# Fitting a nanobody to a charged helical face of RelE

The site on this target, the addiction module toxin RelE from an unclassified Candidatus Micrarchaeota, poses a problem of mixed chemistry. Its helices present arginines, lysines and glutamates among a few nonpolar side chains, with a β-strand alongside. A binder has to cover that surface while compensating any charged group it takes out of water. Ours is a nanobody of 120 residues. All structures here are predicted, and every effect on binding is computed from them rather than measured.

Target sequence: MSVKVKLVNEARDEYERLREETKLQTARGIGNSDEIRLPSSINRKAELLKSNPAYGDKIPRKLWPKELAAKYALTNLWRVELTNFWRMLYILKGDEVELLCFVLVISDHRRYDKLFGYKRR

Starting nanobody: QVQLQESGGGLVQPGGSLRLSCAASGLISSIDYMSWYRQAPGKERELVATTFISVSLIQYADSVKGRFTISRDNAKNTVSLQMNSLKPEDTAVYYCNLYAYLEGEIDTYWGQGTQVTVSS

Modelled complex:
Amino acid sequence: MSVKVKLVNEARDEYERLREETKLQTARGIGNSDEIRLPSSINRKAELLKSNPAYGDKIPRKLWPKELAAKYALTNLWRVELTNFWRMLYILKGDEVELLCFVLVISDHRRYDKLFGYKRR
Amino acid sequence: QVQLQESGGGLVQPGGSLRLSCAASGLISSIDYMSWYRQAPGKERELVATTFISVSLIQYADSVKGRFTISRDNAKNTVSLQMNSLKPEDTAVYYCNLYAYLEGEIDTYWGQGTQVTVSS
């Protein structure tokens, strides 16, 4: 079984923003920051998902954000934690021959809580 | 498809030196960084050194600072690890690792490993 991990839409934009932030901080002489660690954390989790697509926590259907469920016509939703309290949300599509892991959201805990409609913490 | 080829491992006495090399072959659209990891028997794989491709940033594990030097040739997609003042504690299988990104797809590649043994 082949597993591919693809960042789409907002998740792709966020990952690319984090990569650019790493370049900017490094150019200013910063070599060890939370923003520099996030792309590496995402890369390691993508590797784990290629080996084990069910590595994350499966989110029960009753908890799916309505706008996300409608936008992507969800049939499943999964979550993995990243460094610095960030989260990655993904879905699995495919069969026993090829499985696609689409990463839909990469966000900090505040935006994550807002997406799920959780009250302030 | 990308393949990583490590070379340069072997047996050396304490205080000796070895130079590891890792060449990446195949189509690599955008390399983010290349790293060396090592794993001793019964232990977790640990990061040794990383060189970021798009910026002049190099990072080392504390245990190898001042003894190991990572270098790269971006035109050939090759990374080397010069290991000086080797200690028995450096005995491990050393793995080359590469991360690449293109248009939403994150790709990671590992070499098969090369054995480094430091003993009298």

Residues are numbered sequentially along each chain, with no antibody scheme. A script chooses the mutations, and each mutant is compared with the parent, the best design at that point.

In the starting model, the binder's CDR3 spans much of the site. Tyr101 lies against the target's Tyr15, Glu16 and Arg19, Gly104 pairs backbones with the target's Leu7, and Ile106 nestles among the target's Leu7, Tyr15, Asn43 and Ala46. The binder's Tyr99 and Trp110 hydrogen-bond to the target's Glu47. From CDR1, Asp32 forms a salt bridge with the target's Arg19, and from CDR2, Val55 rests on the target's Lys23 and Thr26.

## I106L + D107G

Our model suggests that I106L + D107G severely hinders recognition of the target. In the parent, Ile106 supplies nonpolar contact and a backbone hydrogen bond to the target's Lys50, with which the binder's Asp107 forms a salt bridge. The mutant cannot be placed reliably, so there are no new contacts to read. Leucine branches differently and glycine may loosen CDR3, but neither can be singled out. Both are dropped.

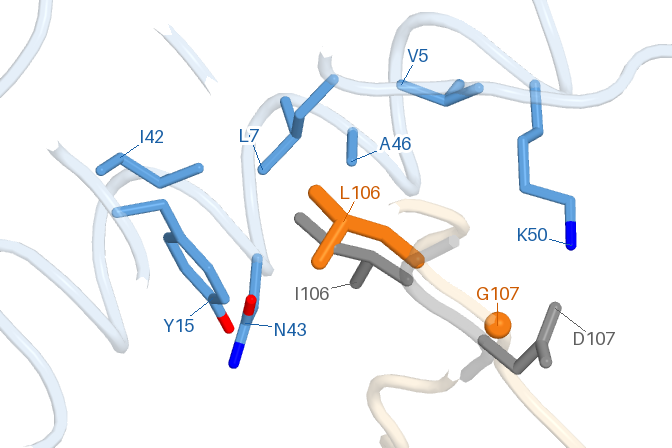
I106L + D107G near the target's Leu7, Tyr15, Asn43, Ala46 and Lys50, with old side chains in gray, new ones in orange and target residues in blue. These views use one predicted model apiece and draw its polar contacts as dashes; the text counts only contacts that most of the models share.

## D32N

D32N is likely a wash. Asparagine keeps the size of this CDR1 aspartate but loses its charge, and the salt bridge to the target's Arg19 gives way to no consistent contact. The binder's Tyr33 also loses its hydrogen bond to the target's Asn43. The contacts do not explain why this costs so little. The parent stays.

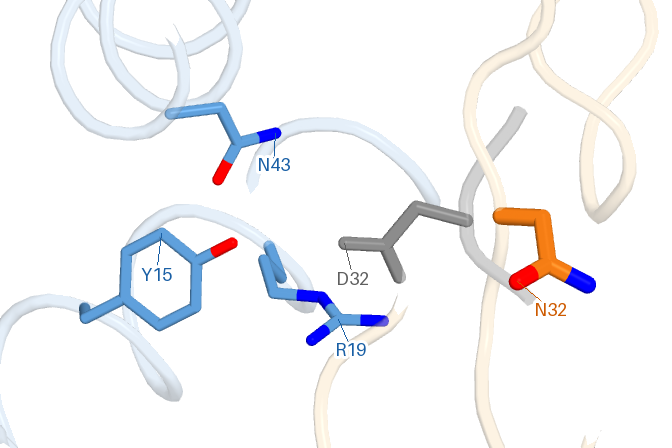
D32N with the target's Tyr15, Arg19 and Asn43.

## E103R

Relative to the parent, E103R probably binds the same. Reversing a charge near the target's Arg12 sounds drastic, but this CDR3 position only grazes it with either side chain. Presumably water screens the charges, and Glu103 is retained.

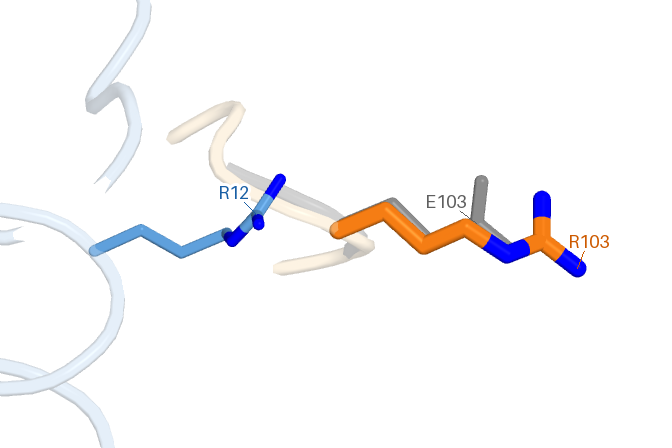
E103R beside the target's Arg12.

## S54L

In silico, S54L should not alter affinity for the target. In CDR2, serine brushes the target's Lys23, and leucine brushes the target's Arg19 instead. The larger side chain apparently finds little to bury itself against, and it is not kept.

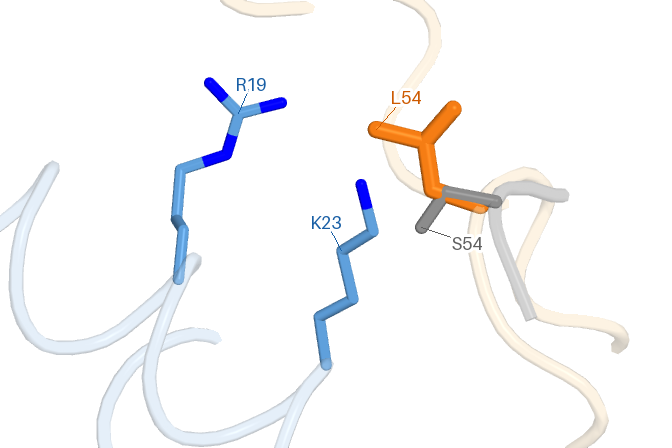
S54L with the target's Arg19 and Lys23.

## D107Y

Our model suggests that D107Y enhances recognition of the target. This CDR3 position gives up its salt bridge to the target's Lys50, and the tyrosine makes only glancing contact there. The gains appear elsewhere: the binder's Tyr33, Tyr99 and Glu105 settle against the target's Asn43, Glu47 and Lys4, respectively. I infer that the salt bridge was worth little and that the loop now seats better. This mutant becomes the parent.

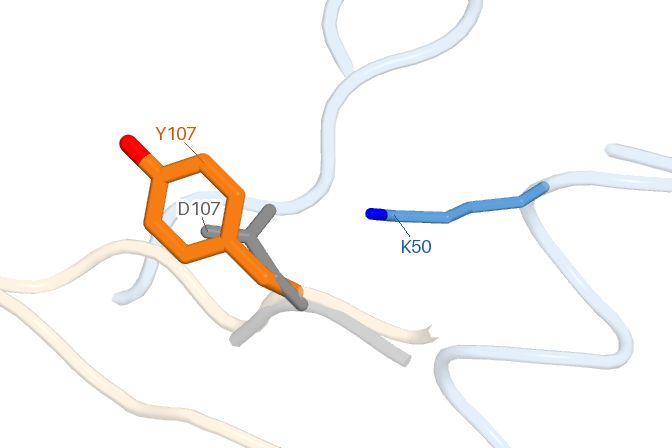
D107Y beside the target's Lys50.

## V55S

V55S is likely neutral for binding. Valine in CDR2 leans on the target's Lys23 and Thr26, whereas serine just reaches Thr26. The binder's Tyr99 also loses its packing with the target's Glu47, as does its Glu105 with the target's Lys4 and Lys6. The contacts would suggest a penalty that does not appear. Valine stays.

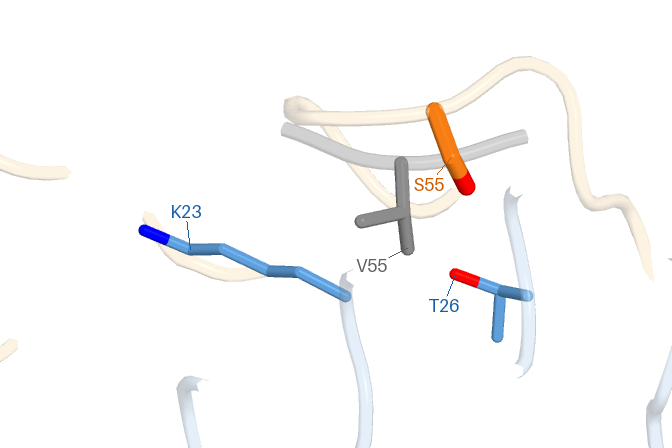
V55S with the target's Lys23 and Thr26.

## S56N

Relative to the parent, S56N probably binds about as well. Both small polar side chains sit at the CDR2 rim, only skimming the target's Thr26, so the amide seems to have little to add. The parent is unchanged.

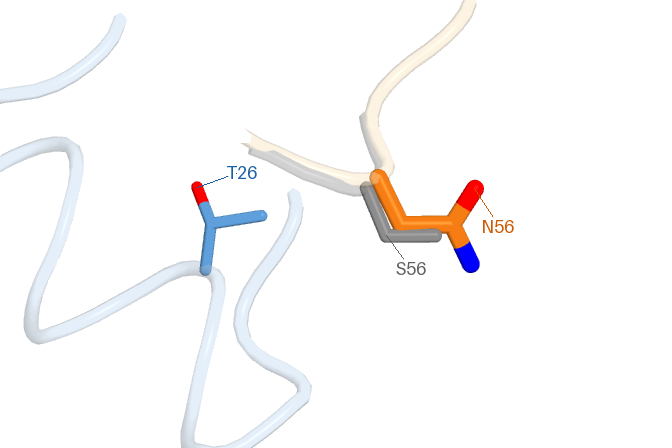
S56N beside the target's Thr26.

## S54K + Y99D

In silico, S54K + Y99D should greatly raise affinity for the target. In CDR3, Tyr99 lay against the target's Asn43 and Glu47. Aspartate stays against Asn43, hydrogen-bonds to it and forms a salt bridge with the target's Arg44. In CDR2, position 54 trades light contact with the target's Lys23 for a positive charge close to the target's Arg19, which looks unfavorable.

The rest of CDR2 engages too: Phe52 meets the target's Thr22 and Ile36, and Gln59 hydrogen-bonds to the backbone of the target's Gly31. The binder's Tyr33 leaves the target's Asn43, and its Glu105 leaves the target's Lys4. The aspartate offers the more obvious chemical explanation, but neither mutation is tested alone. Both go forward.

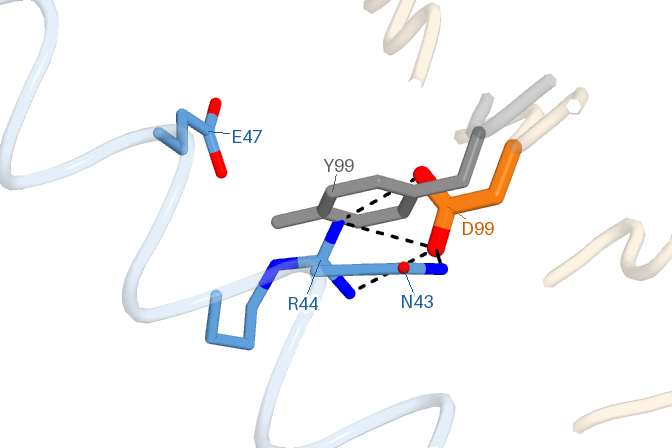
Y99D with the target's Asn43, Arg44 and Glu47.

## D32S

Our model suggests that D32S hinders recognition of the target. Serine cannot maintain the CDR1 salt bridge and hardly reaches the target's Arg19. The binder's Ile31 backbone bonds to that arginine instead, and its Tyr33 meets the target's Pro39, but CDR2 loses contact with the target's Ile36 and Gly31. Since asparagine was tolerated in an earlier parent, charge alone is an incomplete explanation; side-chain size or the changed surroundings may matter. Asp32 stays.

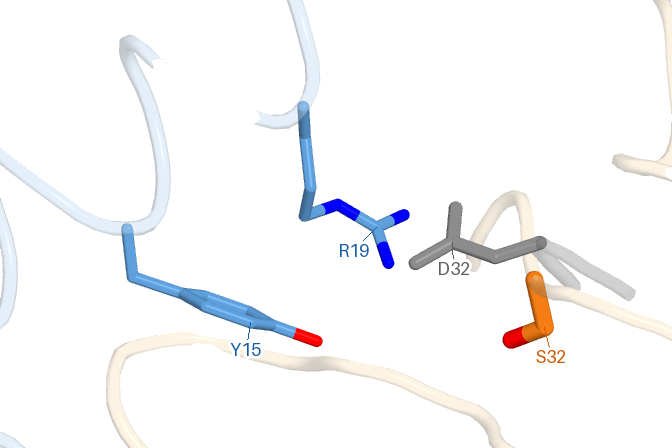
D32S with the target's Tyr15 and Arg19.

## D99A + T108R

D99A + T108R is likely a major setback for binding. No dependable pose emerges. Alanine removes the carboxylate that engaged the target's Asn43 and Arg44. Arginine replaces a CDR3 threonine that rested on the target's Glu47, and although it might pair with that acid, it also brings bulk and positive charge toward Arg44. Either mutation could be responsible, and both are discarded.

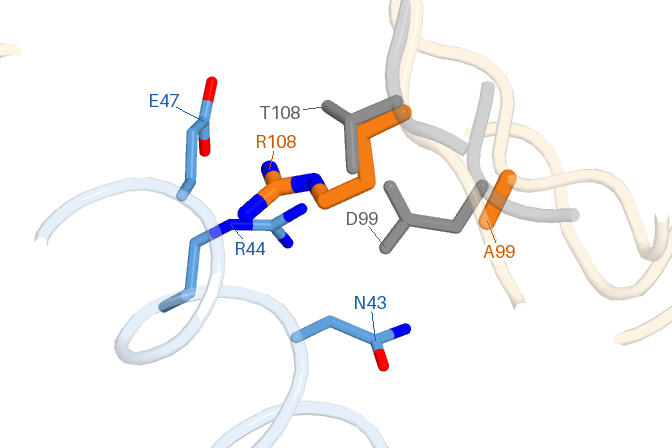
D99A + T108R laid onto the parent's pose, with the target's Asn43, Arg44 and Glu47.

## N97D

Relative to the parent, N97D probably binds the same. At the base of CDR3, slight contact with the target's Arg44 becomes a salt bridge, and the binder's Tyr33 gains contacts with the target's Ser40, Asn43 and Arg44. However, the binder's Phe52 leaves the target's Ile36, and its Asp99 no longer packs against Asn43. With Asp99 already serving Arg44 in the parent, another acid may be redundant. Asn97 stays.

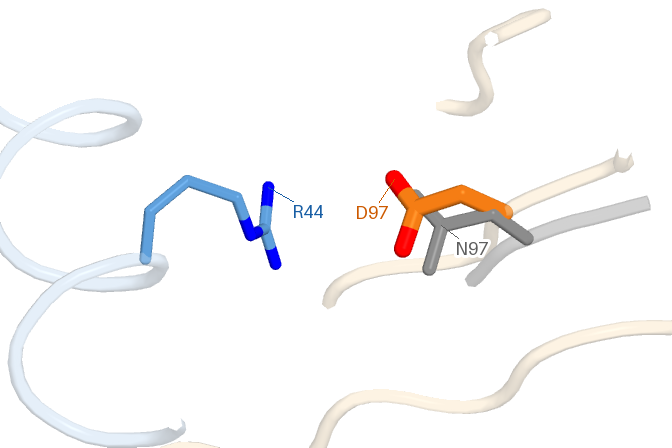
N97D beside the target's Arg44.

## V55S

In silico, V55S should lower affinity for the target in this parent. Serine holds the target's Thr26 but loses its Lys23. The binder's Phe52 also parts from the target's Ile36, while its Leu57 gains the target's Thr26 and its Tyr33 gains the target's Ser40 and Asn43. The same mutation was neutral before, so the cost may depend on how the rest of CDR2 is seated. Valine is retained.

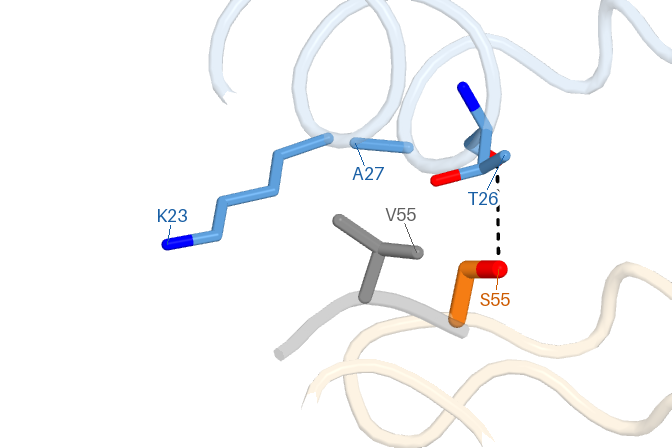
V55S with the target's Lys23, Thr26 and Ala27.

## Y101F + I106L

Our model suggests that Y101F + I106L strongly hinders recognition of the target. Without its hydroxyl, the binder's residue 101 loses the hydrogen bond to the target's Glu16. The ring keeps the target's Tyr15 and Glu16 but exchanges Arg19 for Leu7 and Arg12. Leucine at 106 trades the target's Asn43 for Ala46 and adds a backbone hydrogen bond to the target's Val5. These conservative changes appear to reseat CDR3 unfavorably, though their shares cannot be separated. Neither is kept.

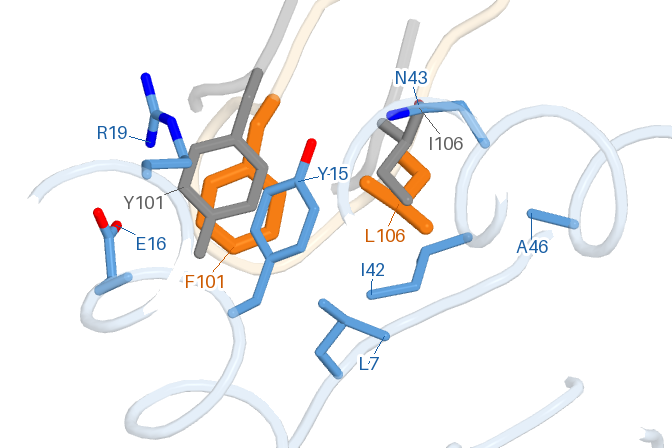
Y101F + I106L among the target's Leu7, Tyr15, Glu16, Arg19, Asn43 and Ala46.

## F52D

F52D is likely an improvement in binding. This CDR2 position abandons nonpolar contact with the target's Thr22 and Ile36 for a salt bridge with its Arg19. The binder's Asp32 now also packs against that arginine, and its Tyr33 hydrogen-bonds to it. This cluster seems to outweigh what is lost, including the binder's Tyr101 contact with Arg19 and its Gln59 bond to the target's Gly31. The acid may also offset the binder's nearby Lys54. This is the new parent.

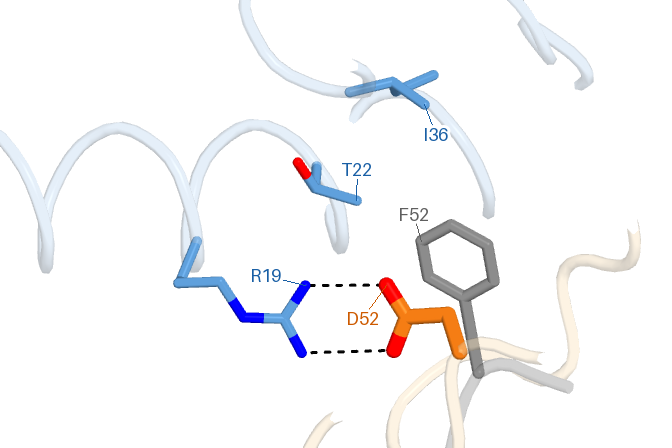
F52D with the target's Arg19, Thr22 and Ile36.

## Q59M

Relative to the parent, Q59M probably binds much worse. The CDR2 glutamine only skirts the target's Gly31 and Ile36, and methionine does make firmer contact with Ile36. But the binder's Asp52 and Tyr33 both lose their bonds to the target's Arg19, and its Val55 leaves the target's Thr26. The binder's Tyr101 and Leu57 move in on those two residues, apparently without compensating. The nonpolar contact seems to draw CDR2 out of position, and Gln59 stays.

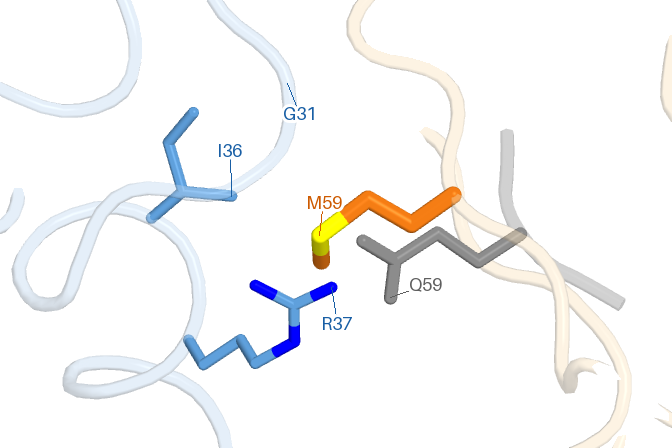
Q59M with the target's Gly31, Ile36 and Arg37.

## Y101K + I106L

In silico, Y101K + I106L should lower affinity for the target. Lysine at 101 keeps the target's Tyr15, loses its Glu16 and puts a positive charge near its Arg19. Leucine at 106 again leaves the target's Asn43 and reaches Val5, Leu7 and Ala46. Some contacts are gained elsewhere, but the binder's Tyr37 and Asp99 lose hydrogen bonds to the target's Arg44 and Asn43, respectively. Every mutant containing I106L has fared poorly, which is suggestive, yet each carries another mutation. The parent stands.

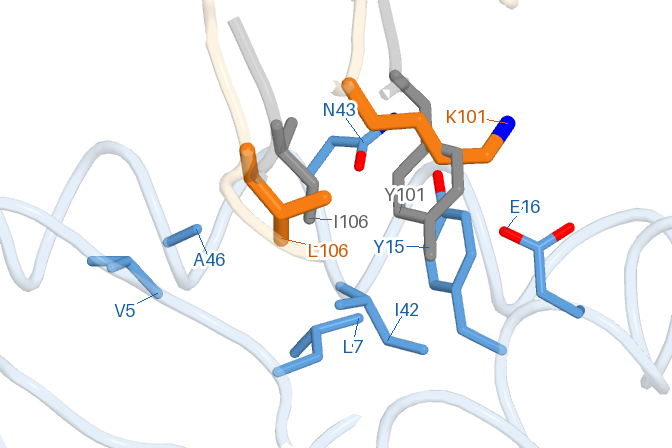
Y101K + I106L among the target's Val5, Leu7, Tyr15, Glu16, Asn43 and Ala46.

## V55S

Our model suggests that V55S does not affect recognition of the target in this parent. Serine now keeps the target's Lys23 and Thr26 and adds its Thr22, while the binder's Leu57 also reaches Thr26. CDR2 seems able to close around the smaller residue here, consistent with a position whose needs depend on its neighbors. With no gain, valine stays.

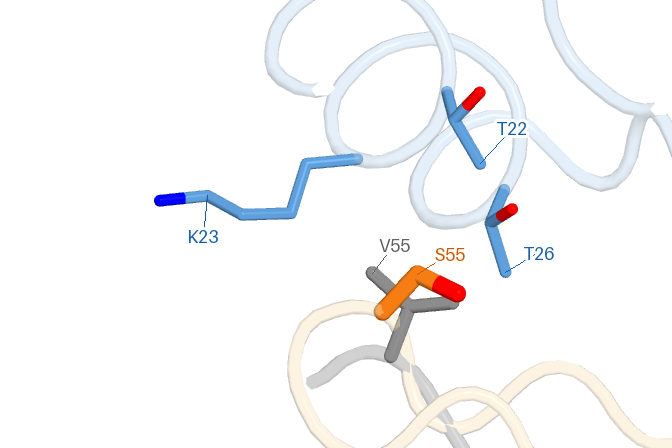
V55S with the target's Thr22, Lys23 and Thr26.

## T108I

T108I is likely a wash. Both β-branched side chains lie against the target's Glu47, so this CDR3 position appears not to need its hydroxyl. Threonine is retained.

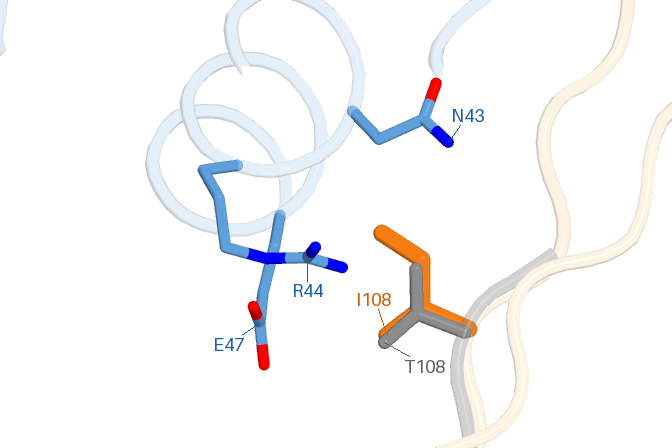
T108I with the target's Asn43, Arg44 and Glu47.

## The resulting design

The best design is the F52D parent, carrying F52D + S54K + Y99D + D107Y. It is predicted to bind far better than the start, with a confidently modelled interface.

Final nanobody: QVQLQESGGGLVQPGGSLRLSCAASGLISSIDYMSWYRQAPGKERELVATTDIKVSLIQYADSVKGRFTISRDNAKNTVSLQMNSLKPEDTAVYYCNLDAYLEGEIYTYWGQGTQVTVSS

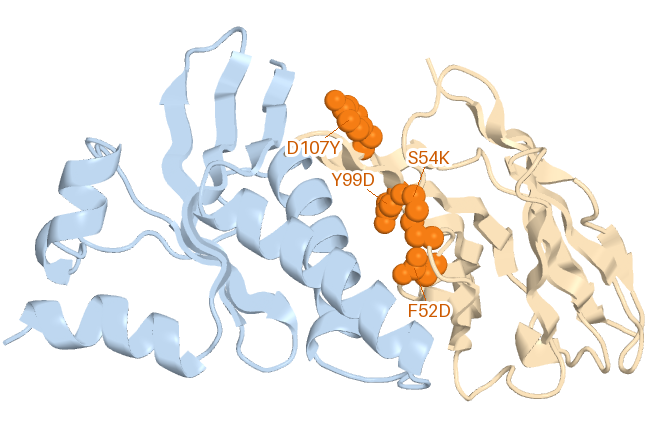
The whole final complex, with the target in pale blue, the binder in pale orange and side chains that differ from the start as orange spheres.

## What this target wants

The predictions favor acidic partners for the target's arginines. The binder's Asp32 and Asp52, helped by Tyr33, surround Arg19. The binder's Asp99 engages Asn43 and Arg44, with framework Tyr37 also bonding to Arg44. Salt bridges are not equally valuable, however: adding one from binder position 97 brings no predicted gain, and tyrosine is favored at 107 despite giving one up.

They also favor leaving the CDR3 core intact, although its mutations were tested only in pairs. That means tyrosine at 101 for the target's Tyr15 and Glu16, and isoleucine at 106 for Tyr15 and Asn43. The binder's Gly104 backbone bond to the target's Leu7 and its Trp110 bond to the target's Glu47 persist, but were never probed by mutation.

At the binder's rim, positions 56, 103 and 108 tolerate the changes tried, and valine is the safer choice at 55. The models argue against serine at 32, the paired changes at 99 and 108, and methionine at 59, where a new nonpolar contact comes with the loss of polar bonds to the target's Arg19.